# A nanobody against a DUF559 domain-containing protein

A helix-borne tyrosine stood out in the site that this nanobody (VHH) addressed on its target, a DUF559 domain-containing protein from Caulobacteraceae. All structures and outcomes described here were computed, and none was tested by experiment.

Target sequence: MITTRARAMRKAMTEPEVILWTRLRGRAEDRPTFRRQHPFGSIILDFYCPSVRLAIEVDGATHWDDEAQLRDAARDRWLAGQGVHTVRIPASRIYHDLDGVMDEILLQIENSKRGG

Starting nanobody: QVQLVESGGGLVQAGGSLRLSCAASGFTFSELSMHWYRQAPGKEREWVAAIEKGGGNTHYADSVKGRFTISRDNAKNTVYLQMNSLKPEDTAVYYCNVLVITRDGRLINYWGQGTQVTVSA

The two are predicted to dock like this:
Amino acid sequence: MITTRARAMRKAMTEPEVILWTRLRGRAEDRPTFRRQHPFGSIILDFYCPSVRLAIEVDGATHWDDEAQLRDAARDRWLAGQGVHTVRIPASRIYHDLDGVMDEILLQIENSKRGG
Amino acid sequence: QVQLVESGGGLVQAGGSLRLSCAASGFTFSELSMHWYRQAPGKEREWVAAIEKGGGNTHYADSVKGRFTISRDNAKNTVYLQMNSLKPEDTAVYYCNVLVITRDGRLINYWGQGTQVTVSA
Repeated sequence: MITTRARAMRKAMTEPEVILWTRLRGRAEDRPTFRRQHPFGSIILDFYCPSVRLAIEVDGATHWDDEAQLRDAARDRWLAGQGVHTVRIPASRIYHDLDGVMDEILLQIENSKRGG
Repeated sequence: QVQLVESGGGLVQAGGSLRLSCAASGFTFSELSMHWYRQAPGKEREWVAAIEKGGGNTHYADSVKGRFTISRDNAKNTVYLQMNSLKPEDTAVYYCNVLVITRDGRLINYWGQGTQVTVSA
């Protein structure tokens, strides 16, 4: 039974997410396929690679809110319990170091293949 | 023809303030995010701040957070950078930037000519 709650949690991408998606979308021989705004249980992942069970989450400008950080940590622990590794990327890095972000993501993909 | 024209730079003492402006033309201003970059003598150009098209989402480099504020006025096709508590290390040429994401997903940057900011000790 498809839950209405999972669908209701989807939202439009922010600009940093759109920028990162320009690098993650489509097929590339050197990496597996990502999906955007991917439902996973009751939450929606910014980006998800099913073949290596890797989630990419982009943190917005208000990352310093302590309650938001606690919710992020709880979400990451829950995902880890489901076998999903989360890479959390500050939005500022996407604006000033997109190549470095992509290098980190590619490394995480390789680590997941070896571990998995 | 995308054009970005920065103004408002100058010489100011440490602790002072300046407000930069960037007048934009040649594109639908209200539909695009705007950015500020800077380049100090002998250094690489670095990102300073971004404001998304809706105006509600702003982002700052750690070195300027709490001191600089980016804003926009869509009626005037202008983006601003309010710079407070200026330090000598803020000395740089400041550039306005717009990033265009094409239908096929390419990222194209357009740059202004820059405005000099000099902060004396």

Residues are numbered sequentially along each chain, without an antibody numbering scheme. In the starting model, the target's tyrosine, Y95, lay against binder residues H35, W47, A50 and H59. The binder's S33 and E52 made hydrogen bonds with target E15, although E52 also brought a like charge close to it. In CDR3, binder L99 rested on target I19. Each variant was made from the best design so far and compared with it.

## 1. D104->Y

With D104->Y in CDR3, the modelled interface deteriorated. The aspartate had made no persistent contact with the target, and the tyrosine variant could not be placed reliably, so the contacts offered no explanation. The starting design was retained.

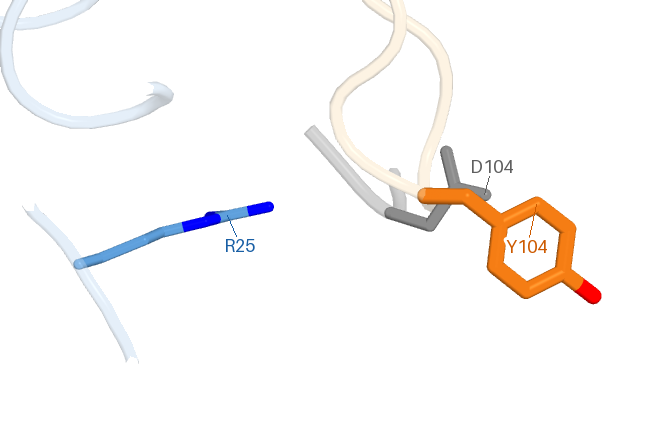
D104->Y laid onto the earlier pose near target R25, with the old side chain in gray, the new one in orange and target residues in blue. Dashes in these pictures mark polar contacts in a single prediction; the text goes by what most predictions agree on, which may be fewer bonds.

## 2. L99->K + G105->F

The CDR3 pair L99->K + G105->F improved the modelled interface greatly. Lysine kept the leucine's contact with target I19. Where glycine had only grazed target T22 and R25, phenylalanine lay against V18, W21, R25 and R36, a surface whose nonpolar groups and arginine side chains can suit an aromatic ring. Binder I101 also reached target V18, while binder S33 and E52 lost contacts with target E15. This comparison alone could not divide the credit, and both replacements were carried forward.

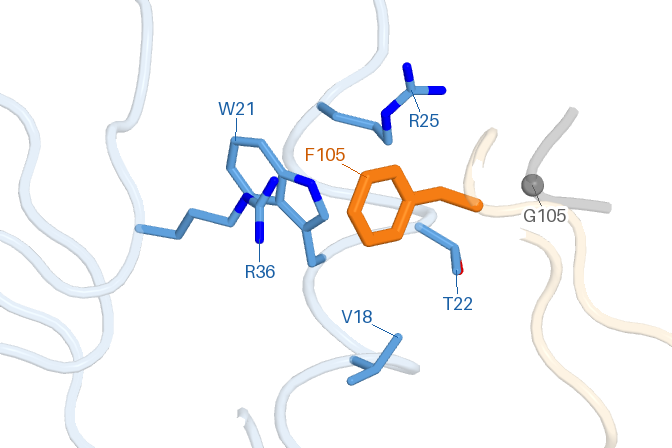
G105->F with target V18, W21, T22, R25 and R36.

## 3. S33->A

S33->A in CDR1 left the modelled interface about the same. Serine had only brushed target E15 in this model, and alanine sat against it. The hydroxyl therefore seemed dispensable, but removing it brought no advantage, and S33 stayed.

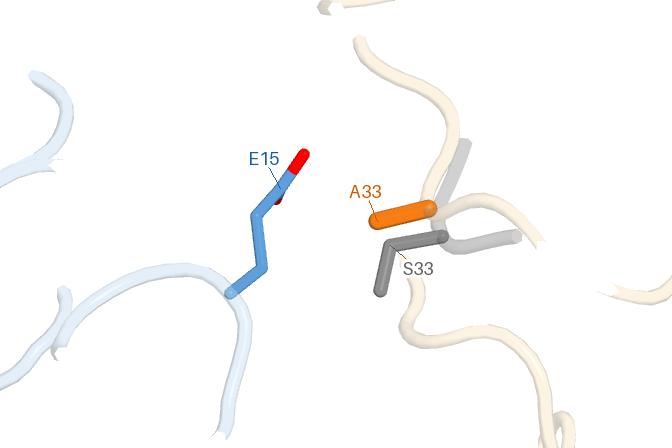
S33->A beside target E15.

## 4. S33->R

On making S33->R, the modelled interface deteriorated sharply. Arginine might have been expected to pair with target E15, which serine had lightly touched, yet no dependable binding arrangement emerged. The long, charged side chain may have been hard to accommodate here. It was discarded.

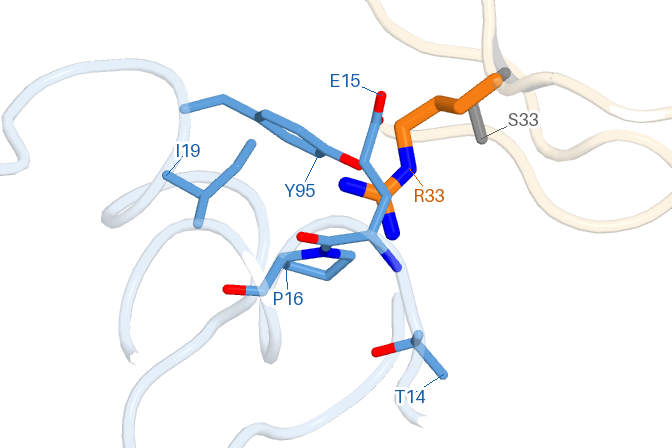
S33->R laid onto the earlier pose, with target T14, E15, P16, I19 and Y95.

## 5. N57->I

The modelled interface improved with N57->I in CDR2. Asparagine had no lasting contact with the target, and isoleucine made only a glancing one with target A61. A nonpolar side chain is a reasonable neighbour for alanine, but so little contact did not fully explain the gain. This variant became the best design so far.

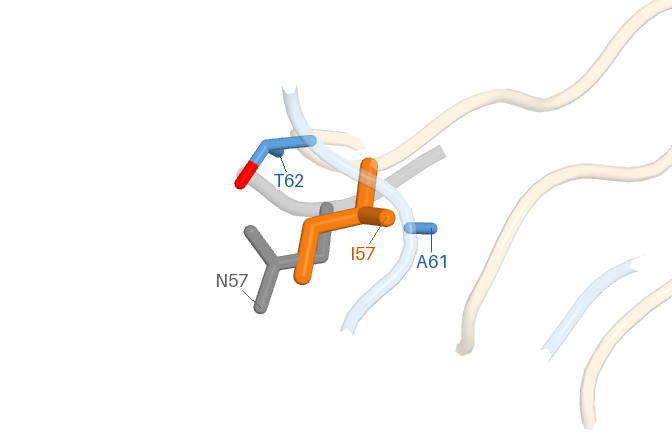
N57->I with target A61 and T62.

## 6. F105->T

F105->T made little difference to the modelled interface. The phenylalanine had covered target V18, W21 and R25, whereas threonine settled against T22 and R25. An aromatic ring was apparently not essential, since a small, branched side chain could use a neighbouring part of the same helix. F105 was kept.

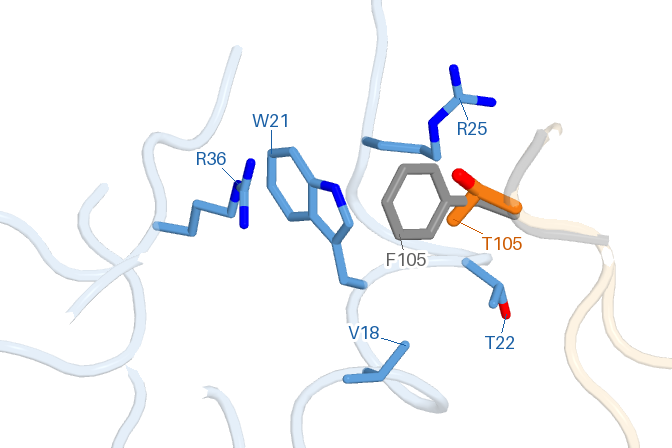
F105->T with target V18, W21, T22, R25 and R36.

## 7. F105->G

After the reversion F105->G, the modelled interface deteriorated markedly. Contacts with target V18, W21 and R25 gave way to a faint touch on T22 and R25, and a new hydrogen bond from binder Y37 to the backbone of target Y95 did not compensate. Because K99 remained, this variant isolated the value of the side chain at 105. Glycine probably left the helix uncovered and may also have loosened the loop. F105 stayed.

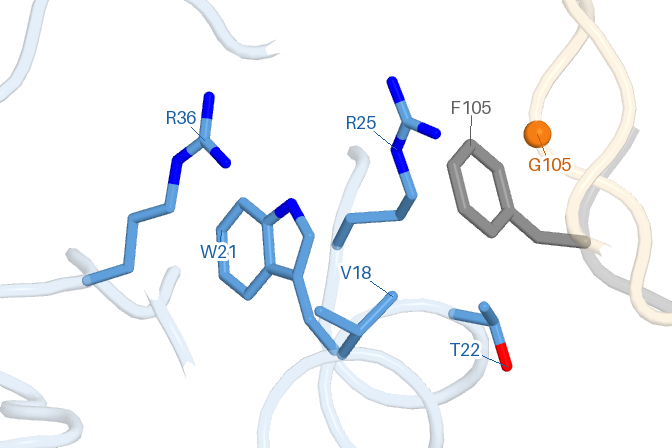
F105->G with target V18, W21, T22, R25 and R36.

## 8. F105->D + L107->T

Combining F105->D + L107->T in CDR3 caused a large deterioration in the modelled interface. Aspartate met target T22 and formed a salt bridge with R25, but gave up the ring's contacts with V18 and W21. Threonine lost the leucine's hold on target I19. The binder shifted, and its H59 met target A91. The salt bridge seemed a poor exchange for nonpolar contact, although neither replacement could be blamed individually. Neither was kept.

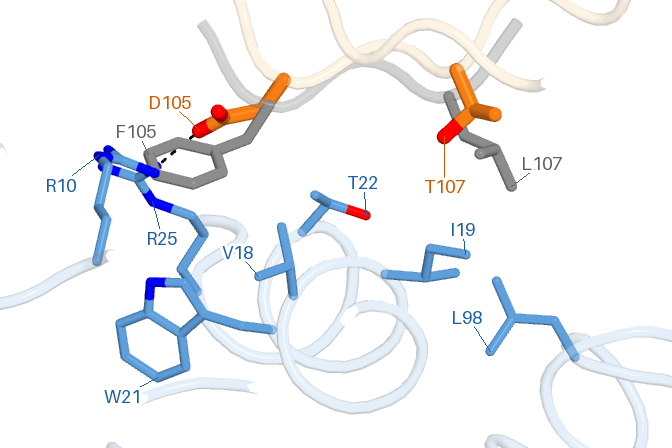
F105->D + L107->T with target R10, V18, I19, W21, T22, R25 and L98.

## 9. S33->P

The modelled interface was essentially unchanged by S33->P. In the best design so far, serine now hydrogen-bonded to target E15, including through the backbone, and touched target Y95. Proline, which has neither a hydroxyl nor a backbone NH, simply rested against E15. As with alanine, compact nonpolar contact seemed an adequate substitute. Serine was retained.

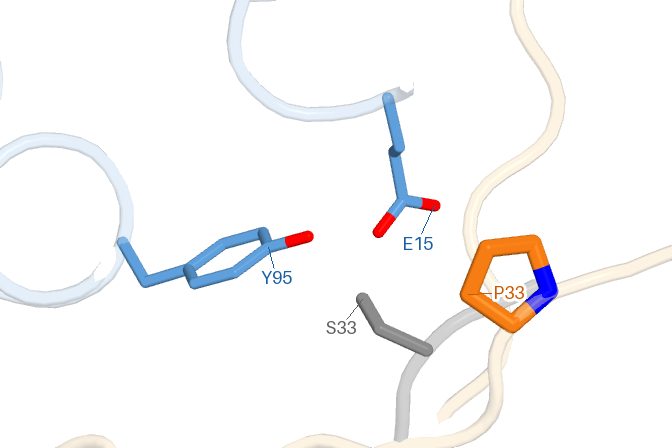
S33->P with target E15 and Y95.

## 10. H35->P

H35->P in CDR1 made the modelled interface deteriorate severely. Histidine had lain against target Y95, and with proline the complex had no trustworthy arrangement. Proline removed the imidazole ring and may also have disturbed the β-strand that normally runs through this part of a nanobody. H35 remained.

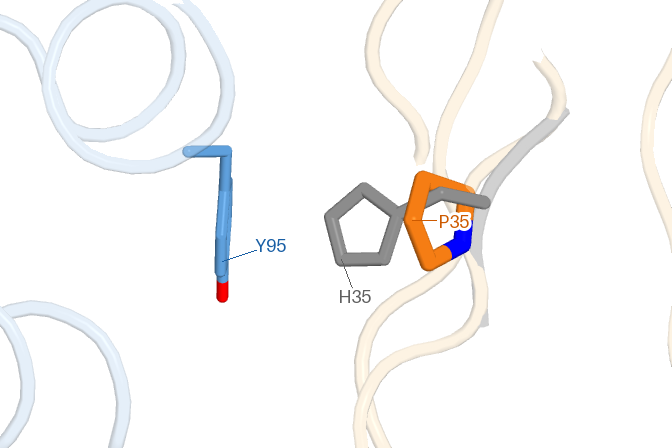
H35->P laid onto the earlier pose beside target Y95.

## 11. L107->D

L107->D led to a steep deterioration of the modelled interface. Leucine had made a hydrophobic contact with target I19, whereas the aspartate variant could not be positioned with any certainty. A carboxylate is costly to shield from water beside an isoleucine, which plausibly explained the result. L107 was kept.

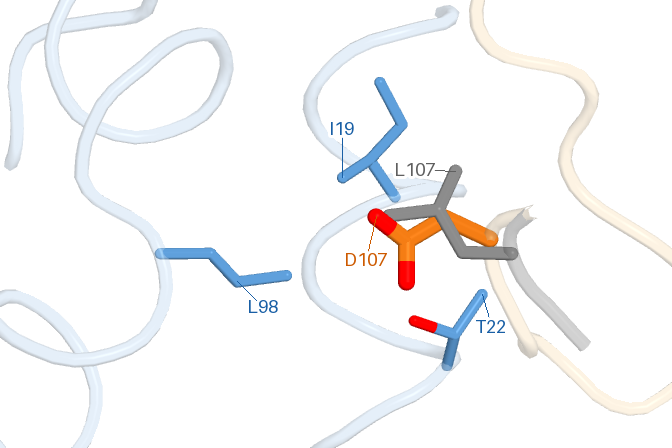
L107->D laid onto the earlier pose, with target I19, T22 and L98.

## 12. K99->L + L107->P

With K99->L + L107->P, the modelled interface held roughly steady. Lysine had only skimmed target E15, I19 and Y95 in this comparison, and the restored leucine lay against I19. Proline at 107 gave up I19 and met target T22 instead. The pair thus kept nonpolar contact with the helix, and one replacement may have offset the other. Neither was adopted.

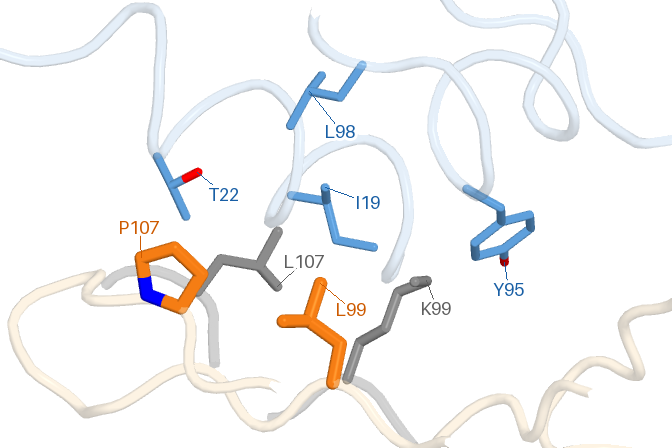
K99->L + L107->P with target I19, T22, Y95 and L98.

## 13. H35->Y

The modelled interface deteriorated greatly with H35->Y. Tyrosine preserved the histidine's contact with target Y95 and made a hydrogen bond to target E15, but binder L107 lost its contact with target I19. The larger ring may have altered how the binder seated, so that a local gain came at a cost elsewhere. Histidine stayed.

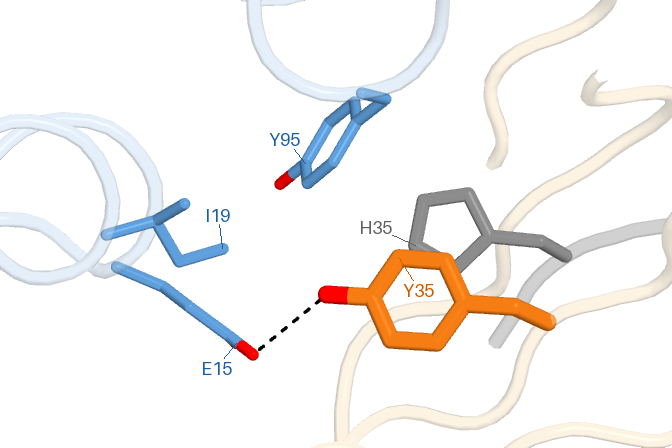
H35->Y with target E15, I19 and Y95.

## 14. S33->K

Under S33->K, the modelled interface deteriorated badly. Serine had hydrogen-bonded to target E15 and touched target Y95, while lysine yielded no credible placement of the binder. Together with the arginine variant, this suggested that long, positively charged side chains did not suit position 33, despite the nearby glutamate. The replacement was dropped.

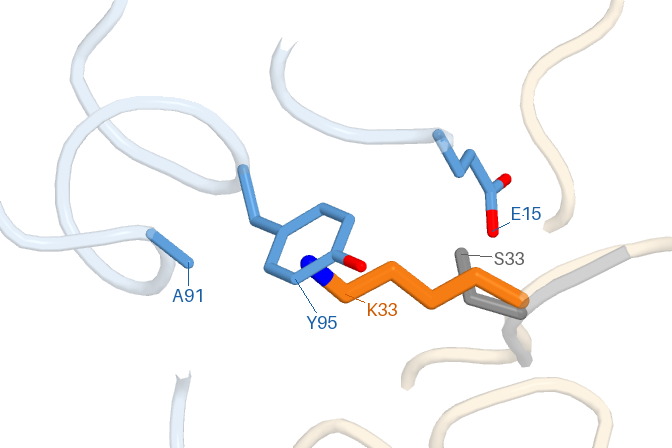
S33->K laid onto the earlier pose, with target E15, A91 and Y95.

## 15. S33->Y

S33->Y improved the modelled interface. Tyrosine gave up the serine's hydrogen bonds to target E15 and its contact with Y95, and lay against E15 and P16 instead. Binder H59 gained contact with target A91, and binder K99 with E15. Aromatic rings often stack well on proline, which may explain the gain. Size alone had evidently not been the difficulty with arginine and lysine, as a large but flat, uncharged side chain fitted. Y33 was carried forward.

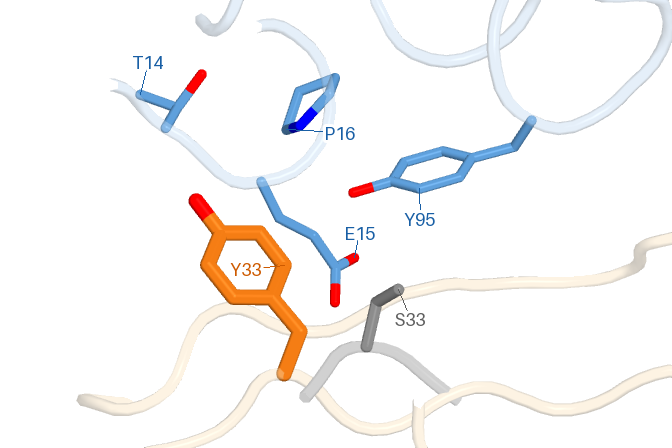
S33->Y with target T14, E15, P16 and Y95.

## 16. I101->V

Shortening a CDR3 side chain by I101->V had no clear effect on the modelled interface. Valine kept the isoleucine's contact with target V18 and added T22, while binder F105 lost contact with V18. The two branched hydrophobic residues appeared interchangeable, and I101 remained.

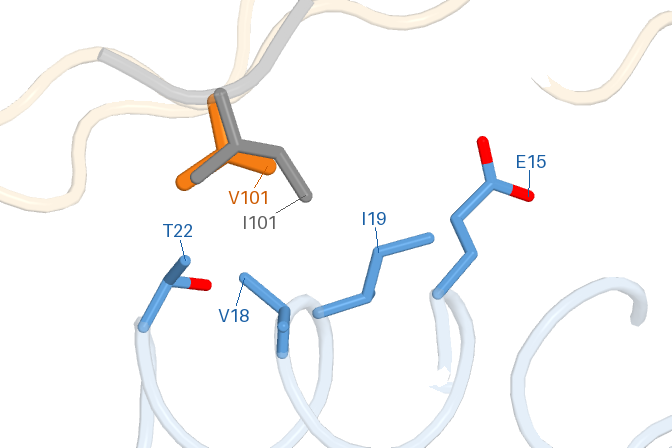
I101->V with target E15, V18, I19 and T22.

## 17. K99->R + I101->F

When K99->R + I101->F were introduced, the modelled interface deteriorated. Lysine had lain against target E15, I19 and Y95, of which arginine kept only I19. Phenylalanine spread from target V18 onto E15, I19 and T22, and binder H35 gained contact with E15. Two larger side chains may have competed for the same stretch of helix, but their effects were not separated. Both were set aside.

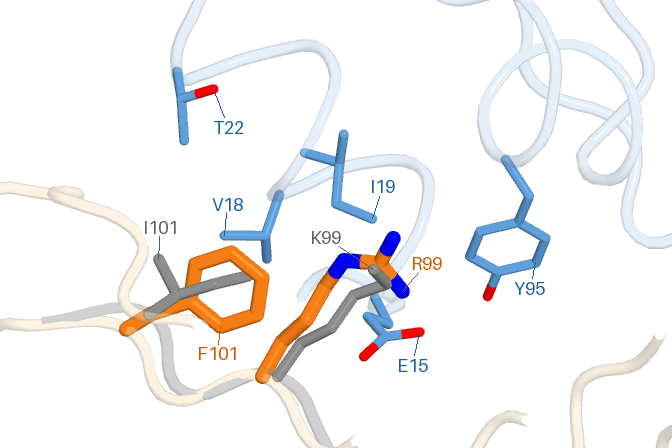
K99->R + I101->F with target E15, V18, I19, T22 and Y95.

## 18. T58->Y

T58->Y in CDR2 left the modelled interface much as it was. Threonine had not engaged the target consistently, whereas tyrosine touched target T62 and formed a backbone hydrogen bond with it. Binder H59, however, lost its contact with target Y95, so a gain at the edge may have been cancelled nearer the centre. T58 was retained.

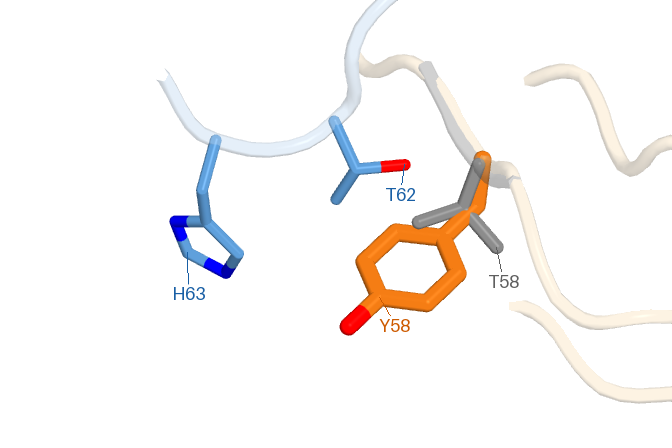
T58->Y with target T62 and H63.

## 19. K99->P + F105->S

The pair K99->P + F105->S made the modelled interface deteriorate substantially. Proline lost the lysine's contacts with target I19 and Y95 and scarcely reached E15. Serine kept target R25 but not V18 or W21. Binder Y33 also lost target P16, although binder H35 gained E15. Contact thinned at several places, and proline may have reshaped CDR3, but neither replacement was tested alone. Neither was carried forward.

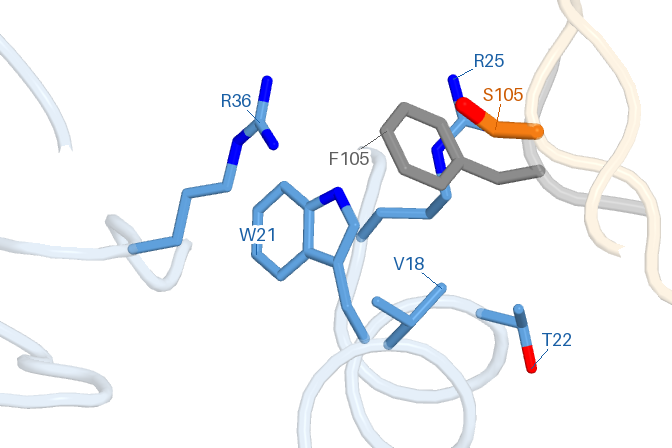
F105->S with target V18, W21, T22, R25 and R36.

## The resulting design

The best design overall was variant 15, which carried S33->Y + N57->I + L99->K + G105->F. Its modelled interface was greatly improved over the start and was predicted with confidence.

Final nanobody: QVQLVESGGGLVQAGGSLRLSCAASGFTFSELYMHWYRQAPGKEREWVAAIEKGGGITHYADSVKGRFTISRDNAKNTVYLQMNSLKPEDTAVYYCNVKVITRDFRLINYWGQGTQVTVSA

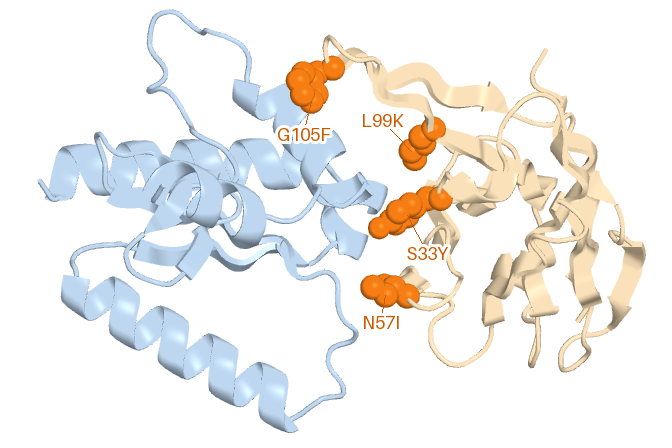
The whole final complex, with the target in pale blue, the binder in pale orange and side chains that differ from the start as orange spheres.

## What the target asks of a binder

The predictions favor a binder that encloses target Y95 while covering the helix from E15 to R25. In the final model, binder H35, W47, A50, H59 and K99 surrounded Y95, and W47 also met target S92 and H96. Histidine, which also hydrogen-bonded to target E15, was preferred at binder position 35 over proline or tyrosine. W47, A50 and H59 were never varied.

Along the helix, the predictions favor mainly nonpolar contact. Tyrosine did best at binder position 33, over target E15 and P16, with serine, alanine and proline tolerated. Position 101 accepted isoleucine or valine against target V18, and position 105 accepted phenylalanine or threonine near target R25. Target I19 was covered by the binder's L107 and K99, though L99 with P107 served about as well. Isoleucine at binder position 57 also helped, for reasons the contacts left unclear.

The predictions argue against arginine or lysine at binder position 33, tyrosine at 104, glycine at 105 and aspartate at 107. They also disfavor trading coverage of the helix for a single salt bridge or hydrogen bond.